# Mutating a nanobody against the ribonuclease P protein component

The target was the ribonuclease P protein component from Pseudomonadota.

Target sequence: MLKVLILKKRKDFVRVAQGLKVAAPGLILQAAQSLSSPHREIPEDGCFLGYTVTKKVGKAHIRNRSKRRLRAAAREVFPDNARAKTDYVLIGRYNTADIEFKKLVSEMKKALCKINKMMSEPQDKTDAKKADDIAD

Starting nanobody, numbered sequentially along its chain: QVKLQQSGGGLVQPGGSLRLSCAASESITIPNLYGWYRQAPGNQRELVATIDEDGDAEYADSVKGRFTISRDNAKNTVYLQMNNLEPGDTAVYYCNLALSPDIGDITTYWGQGTQVTVSS

Computed backbone of the complex, before any changes:
């Protein structure tokens, strides 16, 4: 099982936003390779995971519920399915707070498997284009 | 609307140096992150280096020790000094600016790209 550490720094969230993206009905997943820094060691058997929900999604209690549901689903999905030395961000959408939890888990697993495949493949224009298209 | 204008680049022999520049069309006074990315044909676009508003830089392992990112806020410009260039550094280099007043509120701008060719 992979260690799932917390992505903490603003600049890491900003950098991951420039990477790959997979959208699902109940969430958006972003990923980029982890970067070493003077303030963060990258474990051989670990990944980093951050959560965000923009103010556009709703009031604070909706955003907090969305984050809580994303964390709960991630505890089921990430340890067995995440890629080492990878930074991930899970983004709540308008329906994240309300979508059936089993469906949220299923969507997260599918998105994680898809984005990991994109990270591992030699780049062609189709994979980069699909990631951008899915962002909508 | 920020525009990023890149300059520099070109053809260089292995072991040579180049300096890339990227000028932003306006002053950036909110939290931000500049980055340099590169893309070789058939490869994914990959991060090369970042620098935040405090001047804290980070580098991909493949360029650490050879490349230096810096910024001049008075000129609204970010630079990439590339030393000891290798054929594997051949790519189109893209300047990136991410404005991030909040973690979940990111606006992104890209430069037009600058070709760097390291020919043996």
């Amino acid at each position: 099982m992979l260690k799932v550490l917390i992505l903490k720094k603003r600049k890491d969230f900003v950098r991951v936003a420039q990477g790959l993206k997979v959208a699902a009905p109940g969430l958006i997943l972003q990923a980029a390779q982890s970067l070493s820094s003077p303030h963060r060691e990258i474990p051989e058997d670990g990944c980093f995971l951050g959560y965000t929900v923009t103010k556009k999604v709703g009031k604070a209690h909706i955003r907090n519920r969305s984050k809580r549901r994303l964390r709960a689903a991630a505890r089921e999905v990430f340890p067995d399915n995440a890629r080492a030395k990878t930074d991930y961000v899970l983004i709540g959408r308008y329906n994240t707070a309300d979508i059936e939890f089993k469906k949220l888990v299923s969507e997260m697993k599918k998105a994680l498997c898809k984005i990991n495949k994109m990270m591992s493949e030699p780049q062609d224009k189709t994979d980069a284009k699909k990631a951008d298209d899915i962002a909508d | 609307q920020v525009k990023l204008q890149q300059s520099g680049g070109g053809l260089v022999q292995p072991g040579g140096s180049l300096r890339l520049s990227c000028a932003a069309s306006e002053s950036i006074t909110i939290p931000n992150l500049y980055g340099w990315y590169r893309q070789a044909p058939g490869n994914q676009r990959e991060l090369v280096a970042t620098i935040d508003e405090d001047g804290d830089a980070e580098y991909a392992d493949s360029v650490k020790g050879r490349f230096t990112i810096s910024r001049d806020n008075a000129k609204n410009t970010v630079y990439l000094q590339m030393n000891n260039l290798e054929p594997g550094d051949t790519a189109v280099y893209y300047c990136n600016l991410a404005l991030s007043p909040d973690i979940g509120d990111i606006t992104t701008y890209w430069g037009q790209g600058t070709q760097v060719t390291v020919s043996s």

All structures and changes in binding described here came from computation, not experiment.

## The CDR loops and the target's Arg10 to Gln18 helix

The first trial made the mutation Leu33Glu in CDR1, where the leucine packed against target Val14 and Arg15. The change was predicted to hurt binding severely. No reliable binding orientation emerged, probably because a carboxylate is a poor cover for valine, even with an arginine nearby.

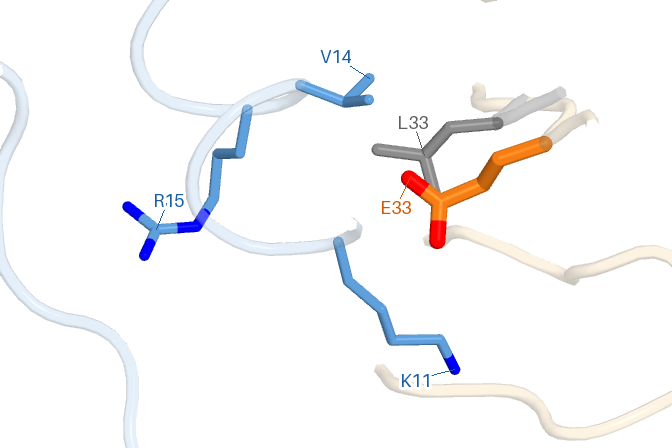
Leu33Glu beside target Lys11, Val14 and Arg15, with the old side chain gray, the new one orange and target residues blue. The close-ups each come from a single predicted structure, whose polar contacts are dashed; the text goes by what most predictions agree on, which may be fewer bonds.

Trial 2 combined Tyr59Asp in CDR2 with Gly104Tyr in CDR3. Tyr59 had grazed target Leu35 and Ser36, and Gly104 had grazed target Thr52 and Thr54. With this pair, predicted binding got worse. Asp59 hydrogen-bonded to target Ser36, and Tyr104 lay against target Thr52, Val53 and Thr54. However, the nanobody shifted, and its Asp52 and Glu58 lost their salt bridges to target Lys11. The new contacts apparently did not repay that disturbance, for which either mutation could have been responsible.

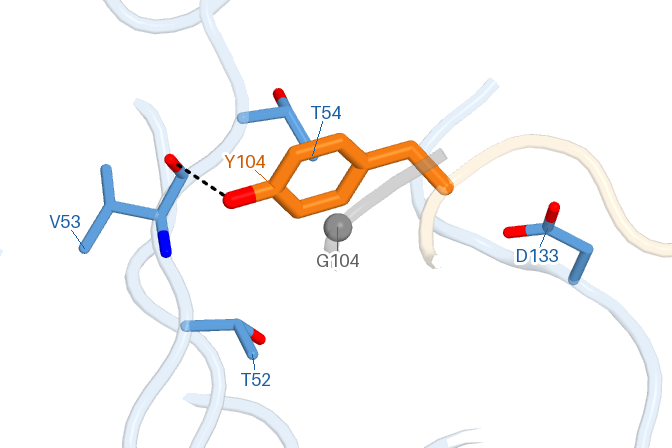
Gly104Tyr with target Thr52, Val53, Thr54 and Asp133.

Trial 3 tested Glu58Tyr in CDR2. The glutamate formed a salt bridge with target Lys11 and a hydrogen bond with Ser37, but sat near the like charge of target Asp12. The variant was predicted to be a far worse binder than the parent sequence, the best design so far. It could not be placed with confidence, perhaps because the ring was too bulky for this site.

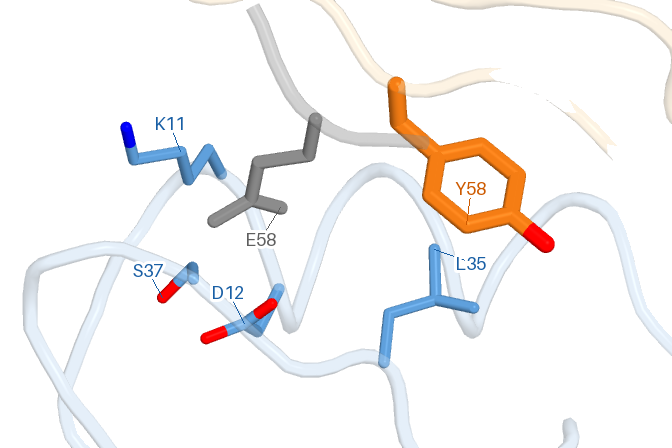
Glu58Tyr with target Lys11, Asp12, Leu35 and Ser37.

Trial 4 introduced Ala57Pro at the neighbouring position, which had no consistent contact with the target. Relative to the parent sequence, the mutation gave an equivalent binder in the prediction. Proline made no lasting contact either, which probably explained the lack of effect, and it was not kept.

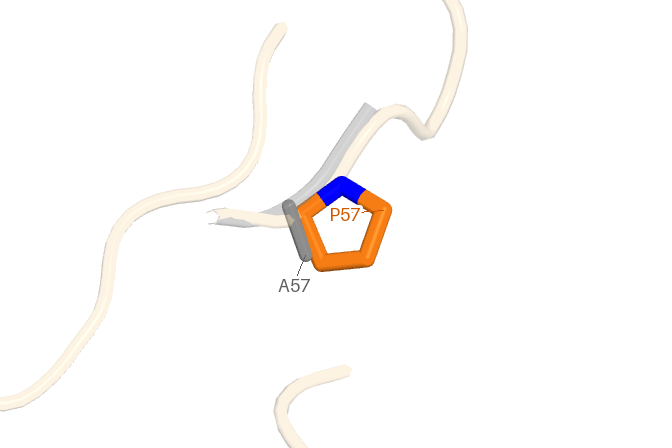
Ala57Pro, with no target residue near enough to be drawn.

Trial 5 paired Glu58Ser with Ile106Phe, replacing the glutamate that bridged to target Lys11 and a CDR3 isoleucine resting on target Val14. Together they were predicted to hurt binding greatly. Ser58 hydrogen-bonded to target Lys11 and packed against Leu35, while Phe106 lay on target Ala17 and Gln18 instead of Val14. The nanobody's Asp52 also lost its salt bridge. Poorer coverage of the valine and lost charge pairing were both plausible causes.

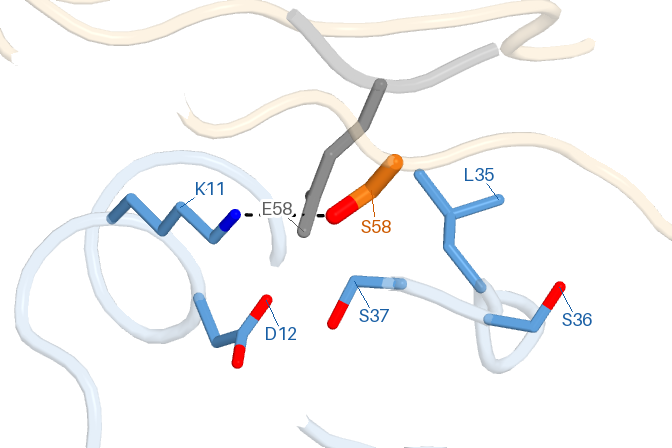
Glu58Ser with target Lys11, Asp12, Leu35, Ser36 and Ser37.

## CDR3 and the flanks of the helix

Trial 6 combined Ala98Tyr and Ile103Asp. The alanine only brushed target Val14 and Gln18, whereas the isoleucine packed against target Arg10 and Phe13. Computed binding got much worse, and no dependable model of the complex resulted. Tyrosine may have crowded the helix, or aspartate may have put a charge against the phenylalanine ring; the trial could not separate these effects.

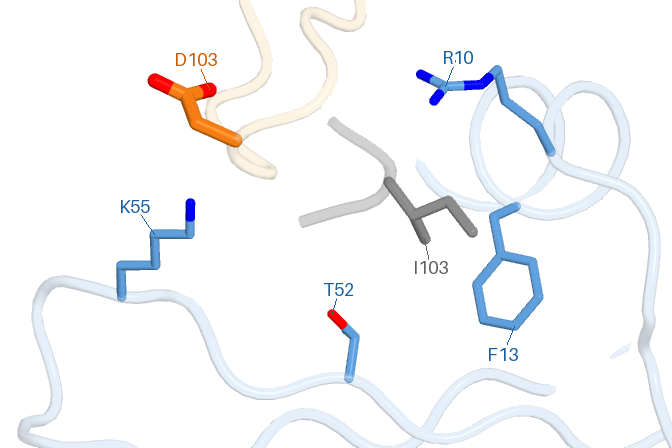
Ile103Asp overlaid on the parent's pose, with target Arg10, Phe13, Thr52 and Lys55.

Trial 7 made Thr108Ala in CDR3, removing a threonine that both hydrogen-bonded to target Gln18 and packed against it. This variant was expected to bind far less well than the parent sequence. Alanine scarcely reached the glutamine, the nanobody's Asn96 stopped packing there, and its Asp52 lost the salt bridge to target Lys11. Threonine's small, branched side chain probably helped seat the loop on the helix.

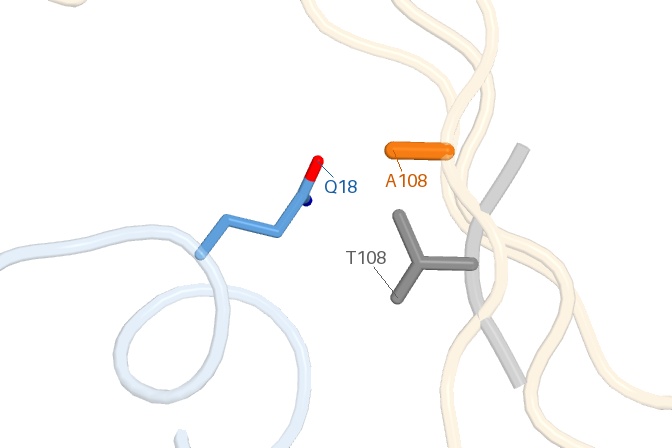
Thr108Ala beside target Gln18.

Trial 8 tested Asp102Ser, at a CDR3 position in only glancing contact with target Arg10 and Lys55. The mutation left the nanobody an equivalent predicted binder and was not kept. Serine had no persistent contact, suggesting that the aspartate had gained little from its positively charged neighbours.

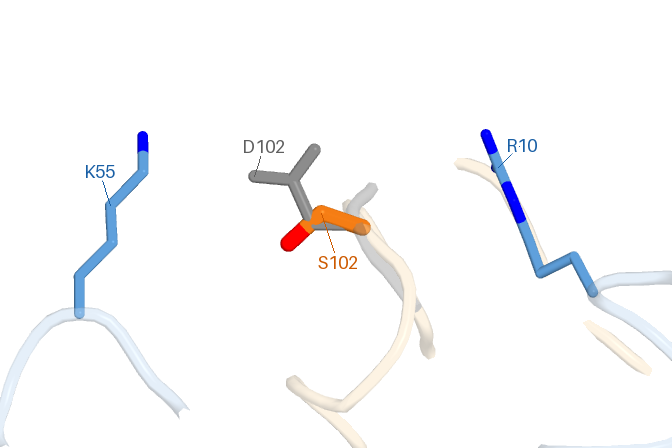
Asp102Ser with target Arg10 and Lys55.

## Around target Lys11 and Gln18

Trial 9 made Asp52Glu, lengthening a CDR2 side chain that formed a salt bridge with target Lys11. The change was predicted to hurt binding badly. The salt bridge survived, but the nanobody moved: its Leu33 left target Arg15, and its framework Gln44 lost hydrogen bonds to the backbone of target Met118 and Glu121. One extra methylene apparently forced a poorer fit elsewhere, so conserving charge was not enough.

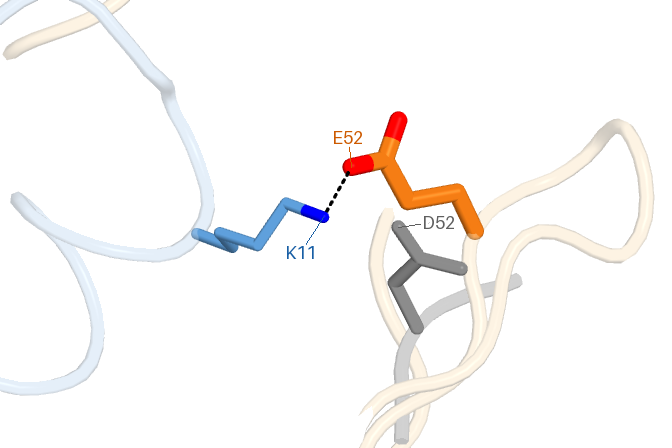
Asp52Glu beside target Lys11.

Trial 10 placed Thr108Lys at the position that contacted target Gln18. Here, predicted binding got far worse. The model found no convincing orientation, possibly because a long, positive side chain suited neither the space nor this basic helix. Together with Thr108Ala, the result suggested a narrow tolerance for size or chemistry here.

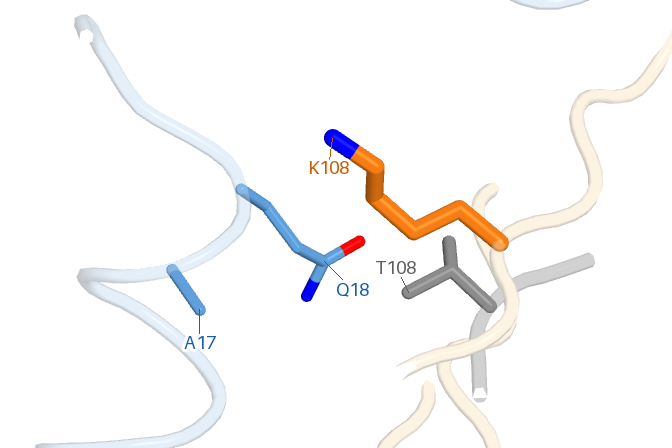
Thr108Lys with target Ala17 and Gln18.

## The tip of CDR3 and target Arg10

Trial 11 tested Ser100Ala. The serine hydrogen-bonded to target Arg10 through its backbone. The variant was predicted to be a better binder than the parent sequence and replaced it. Alanine kept the backbone bond and added packing against target Val14. The hydroxyl had evidently been dispensable, and a methyl group was probably a better neighbour for valine.

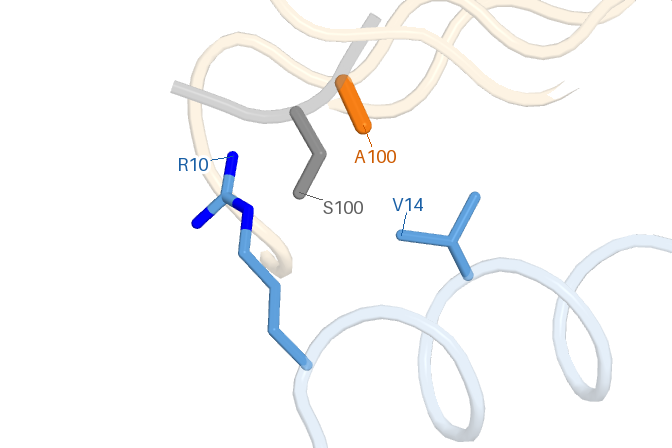
Ser100Ala with target Arg10 and Val14.

Trial 12 made Ile103Thr in the new parent, altering the residue that lay against target Arg10 and Phe13. The mutation made the nanobody a much poorer predicted binder, with no trustworthy placement on the target. Threonine retains isoleucine's branching but is smaller and polar, so the site probably needed hydrophobic bulk. This also fitted the outcome with aspartate in trial 6.

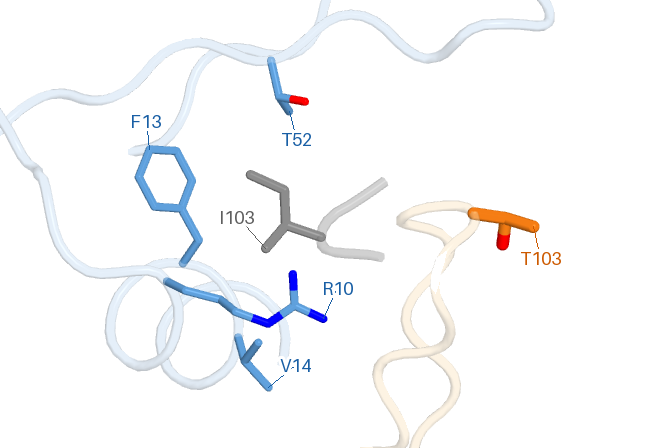
Ile103Thr overlaid on the parent's pose, with target Arg10, Phe13, Val14 and Thr52.

## CDR2 and the target's Leu35 to Pro38 loop

Trial 13 combined Glu58Ser and Asp102Ser. In this parent, Glu58 packed against target Leu35 and Ser37 and remained near Asp12, but no longer bridged to Lys11. Asp102 only skimmed target Arg10. The double change was predicted to help binding, and both mutations were carried forward.

Ser58 hydrogen-bonded to target Lys11 and packed against Leu35, while Ser102 stayed peripheral. The nanobody's Asp52 exchanged its salt bridge for packing on that lysine, its Asp56 also packed there, and its Tyr59 formed a backbone hydrogen bond with target Ser36. Relief of repulsion from target Asp12 may have contributed, although neither mutation was tested alone in this parent. The contrast with trial 5 could have reflected Ile106Phe or the different background.

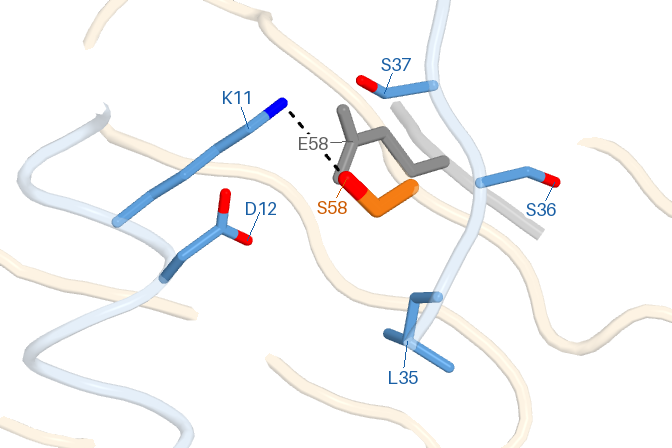
Glu58Ser among target Lys11, Asp12, Leu35, Ser36 and Ser37.

Trial 14 returned to Ala57Pro, now at a position whose backbone hydrogen-bonded to target Lys11. This time predicted binding got better, and the variant became the parent sequence. Proline preserved the bond and packed against target Pro38, and may also have stiffened CDR2. A mutation that had been neutral in trial 4 probably paid off because the intervening changes had brought this position within reach of the target.

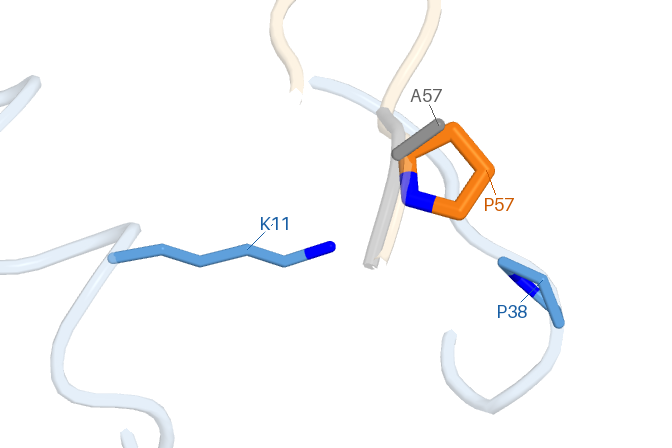
Ala57Pro with target Lys11 and Pro38.

## CDR3 over target Val14 and Gln18

Trial 15 made Ala98Ile, enlarging a residue that lightly touched target Val14 and Gln18. The variant was predicted to be a worse binder than the parent sequence and was set aside. Isoleucine packed against both residues, and the nanobody's Tyr37 and Asn96 gained hydrogen bonds to target Gln18, but its Ile106 lost contact with Val14. The added bulk seemingly displaced a useful neighbour, a crowding that could also have affected tyrosine in trial 6.

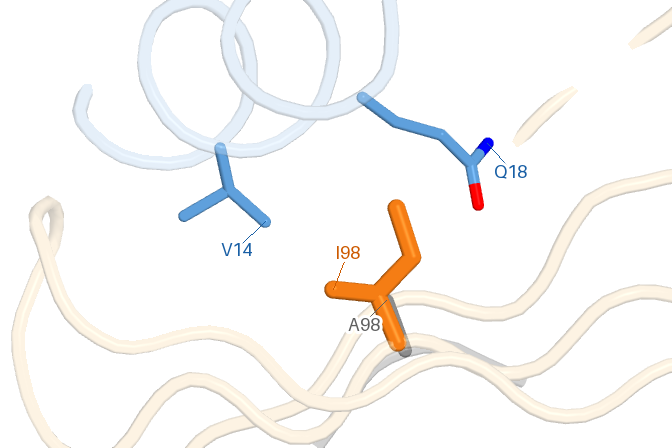
Ala98Ile with target Val14 and Gln18.

## What the predictions favored

The best design came from trial 14 and carried Ala57Pro, Glu58Ser, Ser100Ala and Asp102Ser. Its interface was modelled with confidence, and it was predicted to bind far better than the starting nanobody.

Final sequence: QVKLQQSGGGLVQPGGSLRLSCAASESITIPNLYGWYRQAPGNQRELVATIDEDGDPSYADSVKGRFTISRDNAKNTVYLQMNNLEPGDTAVYYCNLALAPSIGDITTYWGQGTQVTVSS

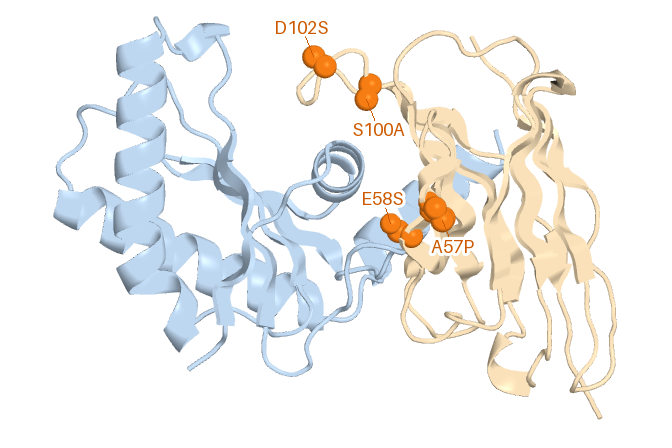
The final complex, with the target pale blue, the nanobody pale orange and side chains differing from the start as orange spheres.

The predictions favored close hydrophobic packing along the target helix, with nanobody Leu33, Ala100 and Ile106 on Val14, and Ile103 against Arg10 and Phe13. They preferred a small residue at nanobody position 98 and threonine at 108, beside target Gln18. Target Lys11 was best met by compact CDR2 residues: Asp52, Asp56, which supplied the final salt bridge, and Ser58, at least alongside Ala100 and Ser102. In that setting, nanobody Pro57 suited target Pro38. Framework contacts, including Leu47 on target Arg15 and Leu35, extended the interface but were not tested by mutation.

The predictions disfavored charged or polar replacements at nanobody positions 33 and 103, extra length at 52, bulk at 58 and 98, and either alanine or lysine at 108. New contacts tended to help when they complemented the existing fit, and to cost predicted binding when they shifted the nanobody or displaced its packing on the helix.